The target was the outer membrane lipoprotein Blc.

Target sequence: MRLFTILLLSMVLTACTGTPKGVEPVTGFELERYLGKWYEIARLDHSFERGLTAVTADYSLRDDGNVKVINRGYDQDKTEWKEAEGKAKFVNDTDIAQLKVSFFGPFYGSYIVFGLDKQDYQYAFVAGPNHGYLWLLARTPQVDEAIIERFINEASQRGFNTDDLIFVEHDQAGDD

Starting binder sequence: PSPGEAIIEQLELLLEITEQYLEYLEEADDDDEEEFREVYEVFMEMATDILQEMIQVLEEEQQ

Structure prediction before any mutation:
Amino acid sequence: MRLFTILLLSMVLTACTGTPKGVEPVTGFELERYLGKWYEIARLDHSFERGLTAVTADYSLRDDGNVKVINRGYDQDKTEWKEAEGKAKFVNDTDIAQLKVSFFGPFYGSYIVFGLDKQDYQYAFVAGPNHGYLWLLARTPQVDEAIIERFINEASQRGFNTDDLIFVEHDQAGDD
Amino acid sequence: PSPGEAIIEQLELLLEITEQYLEYLEEADDDDEEEFREVYEVFMEMATDILQEMIQVLEEEQQ
Repeated sequence: MRLFTILLLSMVLTACTGTPKGVEPVTGFELERYLGKWYEIARLDHSFERGLTAVTADYSLRDDGNVKVINRGYDQDKTEWKEAEGKAKFVNDTDIAQLKVSFFGPFYGSYIVFGLDKQDYQYAFVAGPNHGYLWLLARTPQVDEAIIERFINEASQRGFNTDDLIFVEHDQAGDD
Repeated sequence: PSPGEAIIEQLELLLEITEQYLEYLEEADDDDEEEFREVYEVFMEMATDILQEMIQVLEEEQQ
């Protein structure tokens, strides 16, 4: 029998997905304005995006009120598009931009919007489960240098190694 | 973060996905062998990727 597992399950049920120290979600978040297509302008690299260009995310509502996530990227080595479907759920109230995302089964990771263009929702600064996971997202495949400088400043203030940023190329014509 | 802090963060991530996997095993229906195999393979891939990132951090530190 699973007496030890029952005790372990109790501990897991009280735990949240890991978040990077010093990163807090924006408040006043309006999900309906965040939906749609986003271009990945910059990232800290990690295994599931390594070598990808023209990376985009598309967010839409599911029937259950959670968020459908479609990530796409071009794998230059294999000369093919890659796509992943995920589901995101709010951790707290829907006006706090702290979510968790799963792309397979029981495995969730944090998704935290810690910077946001609240006027027009044209750019977002997103963190994952730790300081190895960081993105600059935008509605267009290029952004003004001022937005990049703000992103770098705000991310470095929160402990991210911004010298390691990869700036994503969006040379694929269909991304316009 | 410093190299040491980055290693600790990756260990914490590995622990998190391990706890999620153990919770799955406690709640899963024992009759679906294909699902068990798929979840196991994804877990091992994620764990391997995390371990490889930690090794790379340590190798760069030795330079």

All structures and binding effects were predicted from computer-generated models, not measured.

## Mutant 1

Applying E9K+E16I+L25F to the starting binder was predicted to lower binding sharply. In the binder's first helix, E9 had hydrogen-bonded to target N130 and H131, and E16 to the backbone of target G18, while L25 had no steady contact. The mutant could not be placed reliably. Reversing one charge and removing another may have disrupted these polar contacts. The starting binder remained the working design.

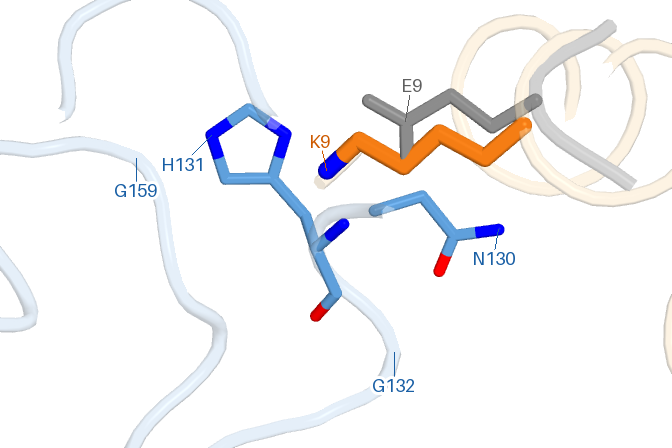
E9K, overlaid on the earlier pose near target N130 and H131, with the old side chain gray, the new one orange and target residues blue. Throughout, dashed lines are the polar contacts of just the one model drawn; the text counts only contacts that most of the models share.

## Mutant 2

E9N+I17L+Y21H registered a drop in predicted affinity. Binder L17 and H21 both lay against target F107, but the shorter N9 kept only the contacts with target N130, losing H131. Binder P1, Q10 and E38 lost contacts too. Glutamate's reach may have helped hold the N130–H131 loop, although no mutation was tested alone.

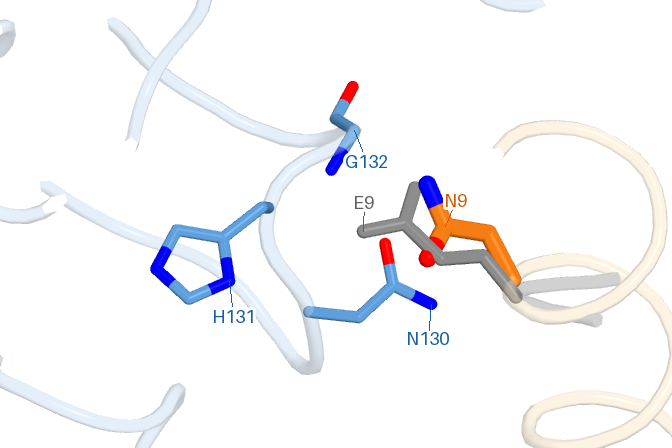
E9N near target N130 and H131, with the old binder overlaid on the new pose.

## Mutant 3

For Q20M+L22F+E38I, modelled binding deteriorated greatly. Binder Q20, in the first helix, had rested on target F107 and hydrogen-bonded to the backbone of Y108. Methionine touched both residues but lacked that bond. In the second helix, I38 lost the contact E38 had made with target F104, and position 22 stayed off the interface. Either loss could have contributed.

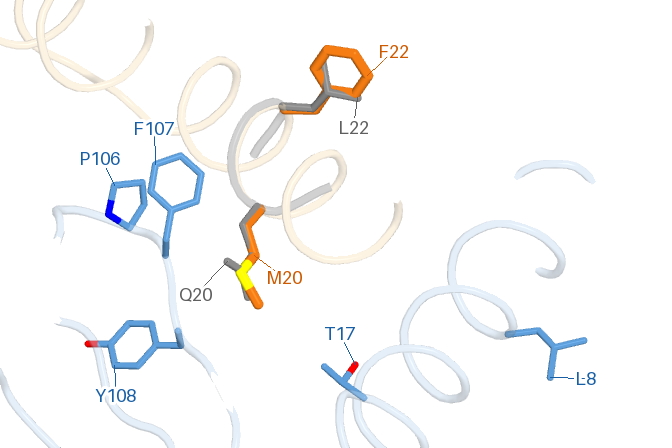
Q20M and L22F, shown with target P106, F107 and Y108.

## Mutant 4

With Q20R+F43L, binding was expected to fall steeply. Both original binder residues had touched target F107, one from each helix, and no dependable binding mode emerged without them. A longer, charged side chain at 20 and the loss of an aromatic ring at 43 may each have spoiled the fit around F107.

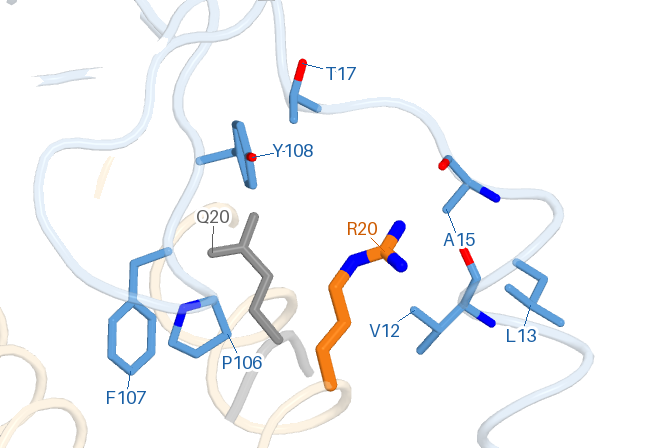
Q20R, overlaid on the earlier pose near target F107 and Y108.

## Mutant 5

The affinity prediction for Q20E+E26F was down. Binder E20 retained the contact with target F107 and the hydrogen bond to the Y108 backbone, while position 26 went from a marginal contact with target I6 to no steady one. The contacts did not explain the decline, though placing a charge beside an aromatic ring may have carried a cost.

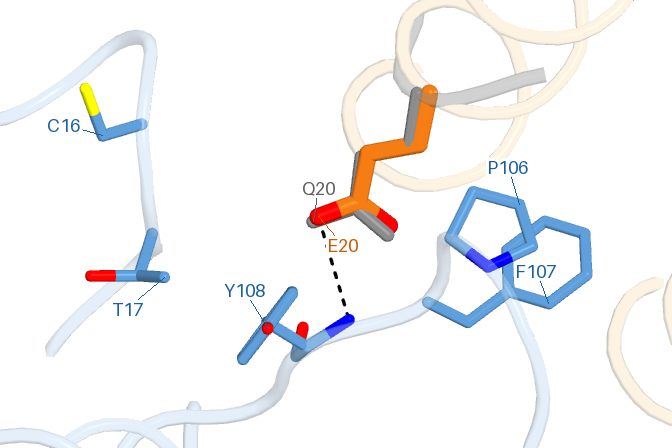
Q20E beside target F107 and Y108.

## Mutant 6

For E35Y+E53D, predicted binding improved. Both mutations lay in the binder's second helix. E35 had made no steady contact, whereas tyrosine reached target F104. D53 preserved the salt bridge to target R50, added contact with H46 and S47, and hydrogen-bonded to the side chain and backbone of S47.

Nearby, binder D49 exchanged its side-chain bond to S47 for a backbone one, and Q10 gained a bond to target Y133. Added aromatic contact and a better-placed carboxylate could both have helped. This mutant became the working design.

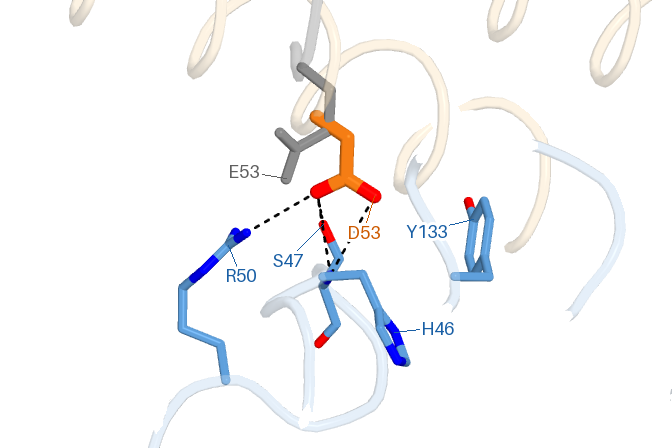
E53D among target H46, S47 and R50.

## Mutant 7

Introducing Q10M+Q20T+Q52V was predicted to weaken binding severely. Binder Q10 had hydrogen-bonded to target N130 and Y133, and Q20 to the Y108 backbone, while Q52 only grazed target S47. The mutant's position on the target was uncertain. Methionine lacks glutamine's amide and threonine lacks its reach, so two polar anchors may have gone together.

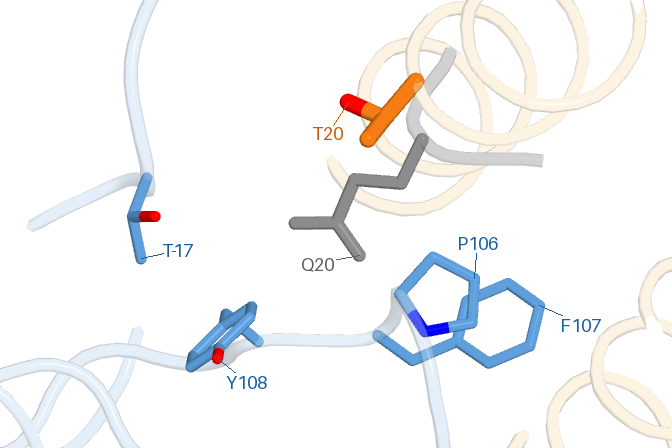
Q20T, overlaid on the earlier pose near target F107 and Y108.

## Mutant 8

Q10M+Q20N+M46I showed a large fall in computed affinity. Besides removing the binder's Q10 amide, it shortened Q20 by one methylene and branched the side chain at 46, which had touched target F107. Asparagine may have been too short to reach the target Y108 backbone, but no reliable complex was available to check this.

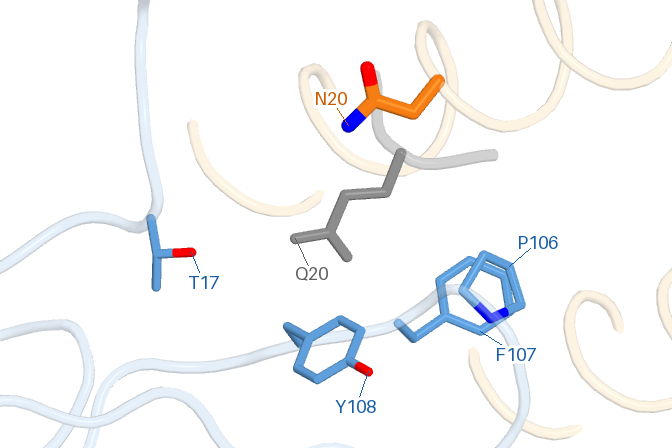
Q20N, overlaid on the earlier pose near target F107 and Y108.

## Mutant 9

For E9D+L13K+E38R, expected binding was far poorer. Binder L13 had nestled against target P129 and Y133, beside the hydrogen bonds of E9, and E38 had touched target F104. The model gave no trustworthy arrangement. Lysine on a nonpolar patch was a plausible cause, as were the shortened acid at 9 and the reversed charge at 38.

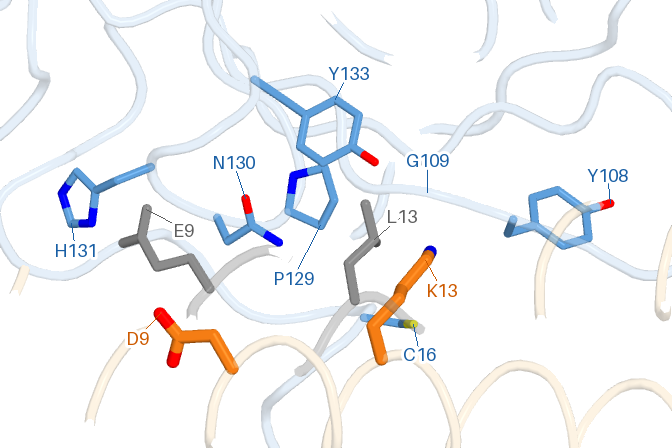
L13K and E9D near target P129, N130, H131 and Y133.

## Mutant 10

With E16D+E19L+D49N, binding was predicted to stay about level. Binder N49 reproduced the aspartate's contacts with target S47 and F48, including the backbone hydrogen bond, suggesting that charge mattered little there. D16 lost its hold on target T17 and G18, L19 made no steady contact, and binder M46 gained contact with F48. The E16 contacts thus seemed dispensable in this combination. The working design was kept.

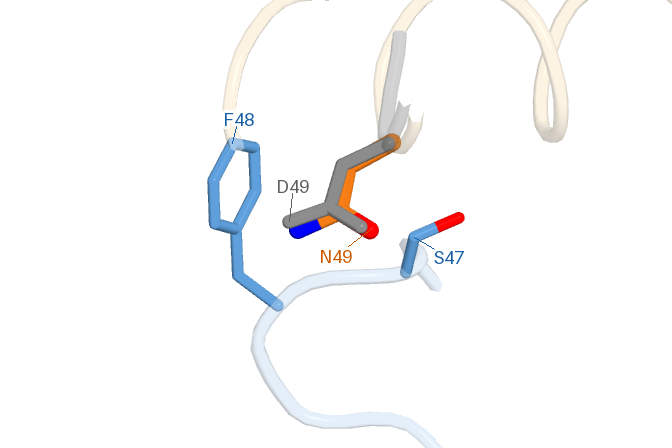
D49N beside target S47 and F48.

## Mutant 11

Predicted affinity for Y24D+D49E dropped steeply. Binder Y24, in the first helix, had covered target P106, and D49 had sat against target S47 and F48. The mutant could not be positioned with confidence. Aromatic rings stack well on proline, so aspartate at 24 probably removed a useful surface, although the longer acid at 49 may also have fitted poorly.

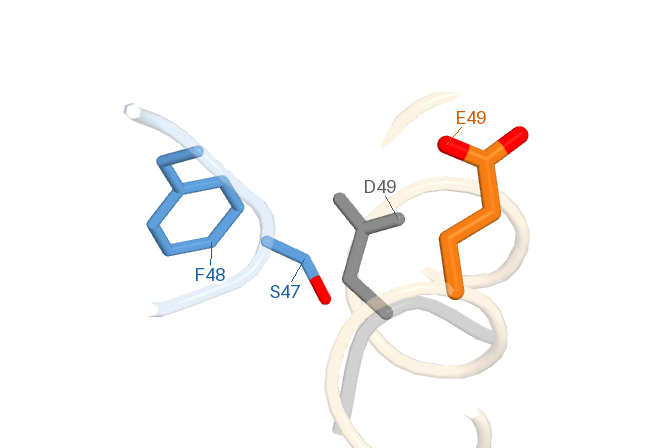
D49E, overlaid on the earlier pose near target S47 and F48.

## Mutant 12

For E23D+M46I+D49G, modelled binding strengthened. Binder M46 had touched target F107, whereas I46 touched both F107 and F48. G49 gave up side-chain contact but kept the backbone hydrogen bond to target S47, and position 23 remained off the interface. Binder I17 also settled against F107, and E16 gained a bond to the target T17 backbone.

Glycine may have made room for isoleucine to bridge the phenylalanines. M46I had also appeared in mutant 8, so its value could not be judged apart from its companions. All three mutations were carried into the working design.

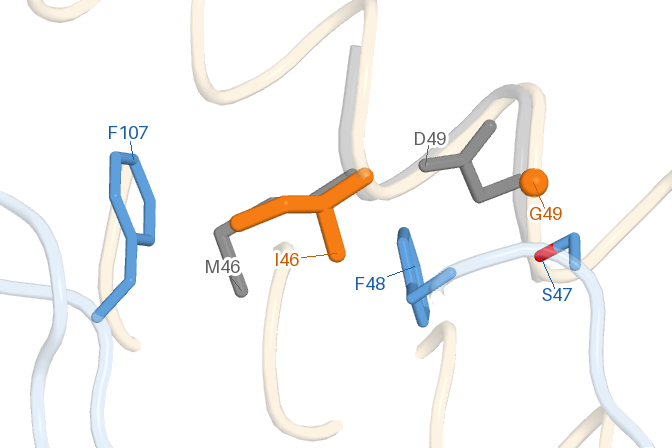
D49G and M46I beside target S47, F48 and F107.

## Mutant 13

Applying P1L+E16S+V42A was expected to reduce binding. At the binder's N-terminus, leucine kept the contacts with target H131 and N161 and added a backbone hydrogen bond with G159. A42 still touched target F104 and F107, though with a smaller side chain, and S16 lost the bonds to target T17 and G18. These changes may have outweighed the terminal gain.

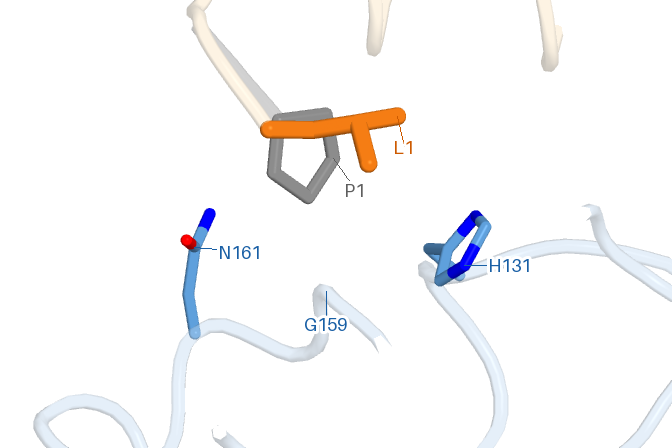
P1L near target H131, G159 and N161.

## Mutant 14

F43Y+Q56R registered as roughly flat in predicted affinity. Binder Y43 retained the ring contact with target F107. Near the end of the second helix, Q56 had hydrogen-bonded to target R50, whereas arginine lay against it, bringing like charges together. Binder E16 also lost its bond to target T17. The contacts did not explain why this cost so little, and the working design stood.

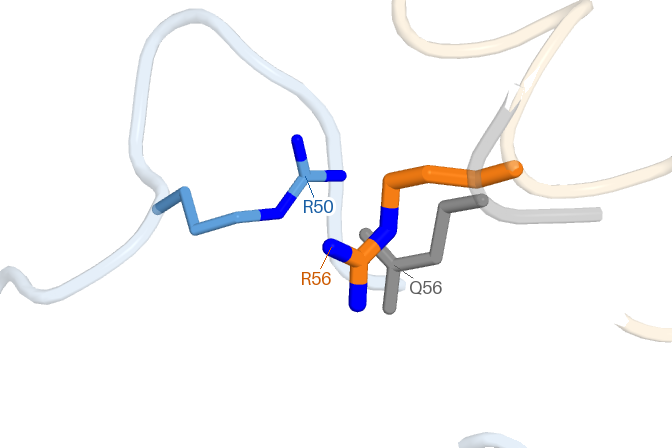
Q56R beside target R50.

## Mutant 15

For E9N+Q20V, computed binding deteriorated sharply. The binder's E9N mutation had earlier accompanied loss of contact with target H131, and valine at 20 had no polar group to offer the target Y108 backbone. No convincing complex was obtained, consistent with weakening both ends of the first helix's contact surface.

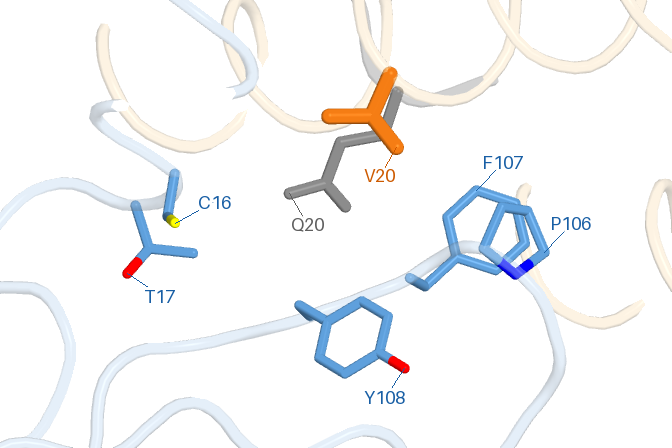
Q20V, overlaid on the earlier pose near target F107 and Y108.

## Mutant 16

With V39D+F43Y+E45I, binding was predicted to fall a long way. Binder V39 had fitted against target F104, P106 and F107, but aspartate only brushed this loop. Binder Q20 lost contact with F107, and Y35 and E38 with F104. Y43 still touched F107, and position 45 remained marginal to target F48. Since F43Y had been tolerated in mutant 14, the likeliest cause was a charge placed in a hydrophobic cluster.

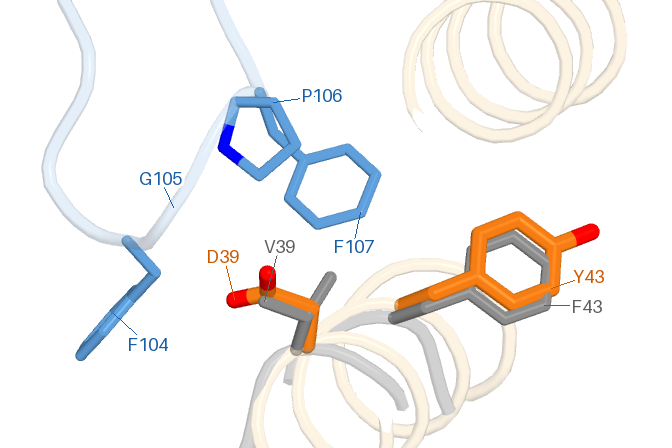
V39D and F43Y beside target F104, P106 and F107.

## Mutant 17

The affinity prediction for E16T+E38W went down. Binder T16 bonded to the backbone of target C16 instead of T17 and G18. W38 touched target F104 and G105, but binder Y35 and V39 both lost F104. The bulky tryptophan may have displaced its neighbors' contacts rather than adding to them.

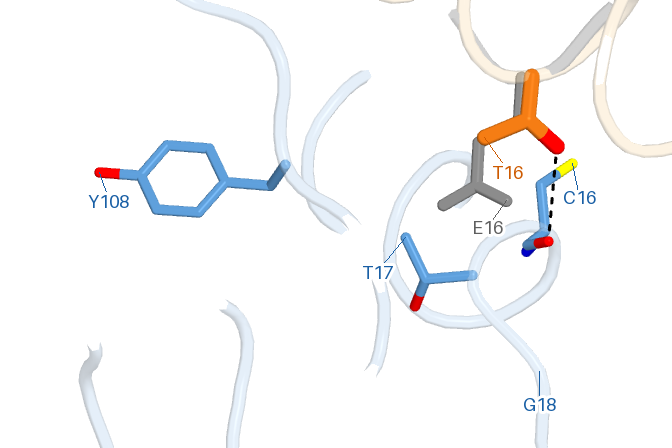
E16T near target C16, T17 and G18.

## Mutant 18

For P1L+E16F+I46V, expected binding was much weaker. Binder L1 again bonded to the backbone of target G159. F16 lay against target C16 without the glutamate's hydrogen bonds, and the smaller V46 kept target F48 but lost F107. Breaking the bridge between the phenylalanines and losing the polar contacts could both have mattered. The working design was unchanged.

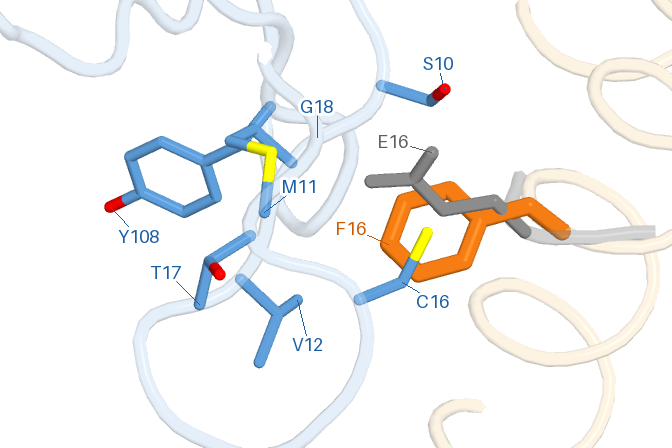
E16F near target C16, T17 and G18.

## The final design

The best design was mutant 12, which carried E23D+E35Y+M46I+D49G+E53D relative to the start. It had a confidently modelled interface and was predicted to bind better than the starting binder.

Final binder sequence: PSPGEAIIEQLELLLEITEQYLDYLEEADDDDEEYFREVYEVFMEIATGILQDMIQVLEEEQQ

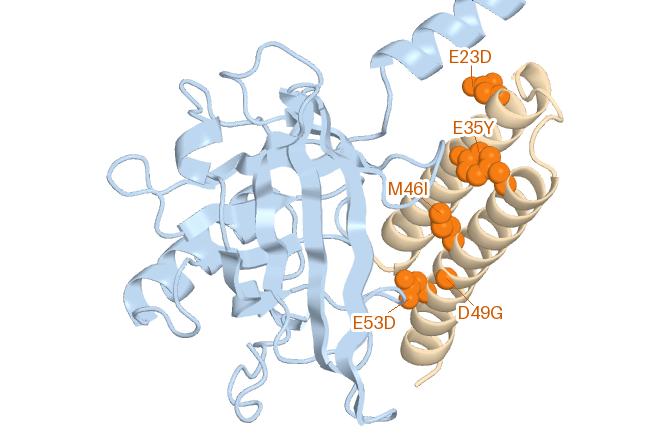
The final complex, with the target pale blue, the binder pale orange and side chains that differ from the start as orange spheres.

## What the target favored

The predictions favored nonpolar and aromatic surfaces around the target's F104–F107 loop, supplied by binder I17, Y21, Y24, Y35, V39, V42 and F43. They also favored isoleucine at 46, reaching both target F48 and F107, together with glycine at 49, and leucine at 13 against target P129 and Y133.

Around these surfaces, the preferred polar side chains had particular lengths: glutamate at binder position 9 for target N130 and H131, glutamine at 10 for N130 and Y133, glutamine at 20 for the Y108 backbone, and aspartate at 53 for S47 and R50. Every mutant that replaced E9 or Q20 had weaker predicted binding. At 16, only aspartate replaced glutamate without an overall loss.

The predictions argued against charges at binder positions 13, 24 and 39, smaller side chains at 42 and 46, and replacing E38, which touched target F104. Because every mutant combined mutations, these preferences remained inferences about individual positions.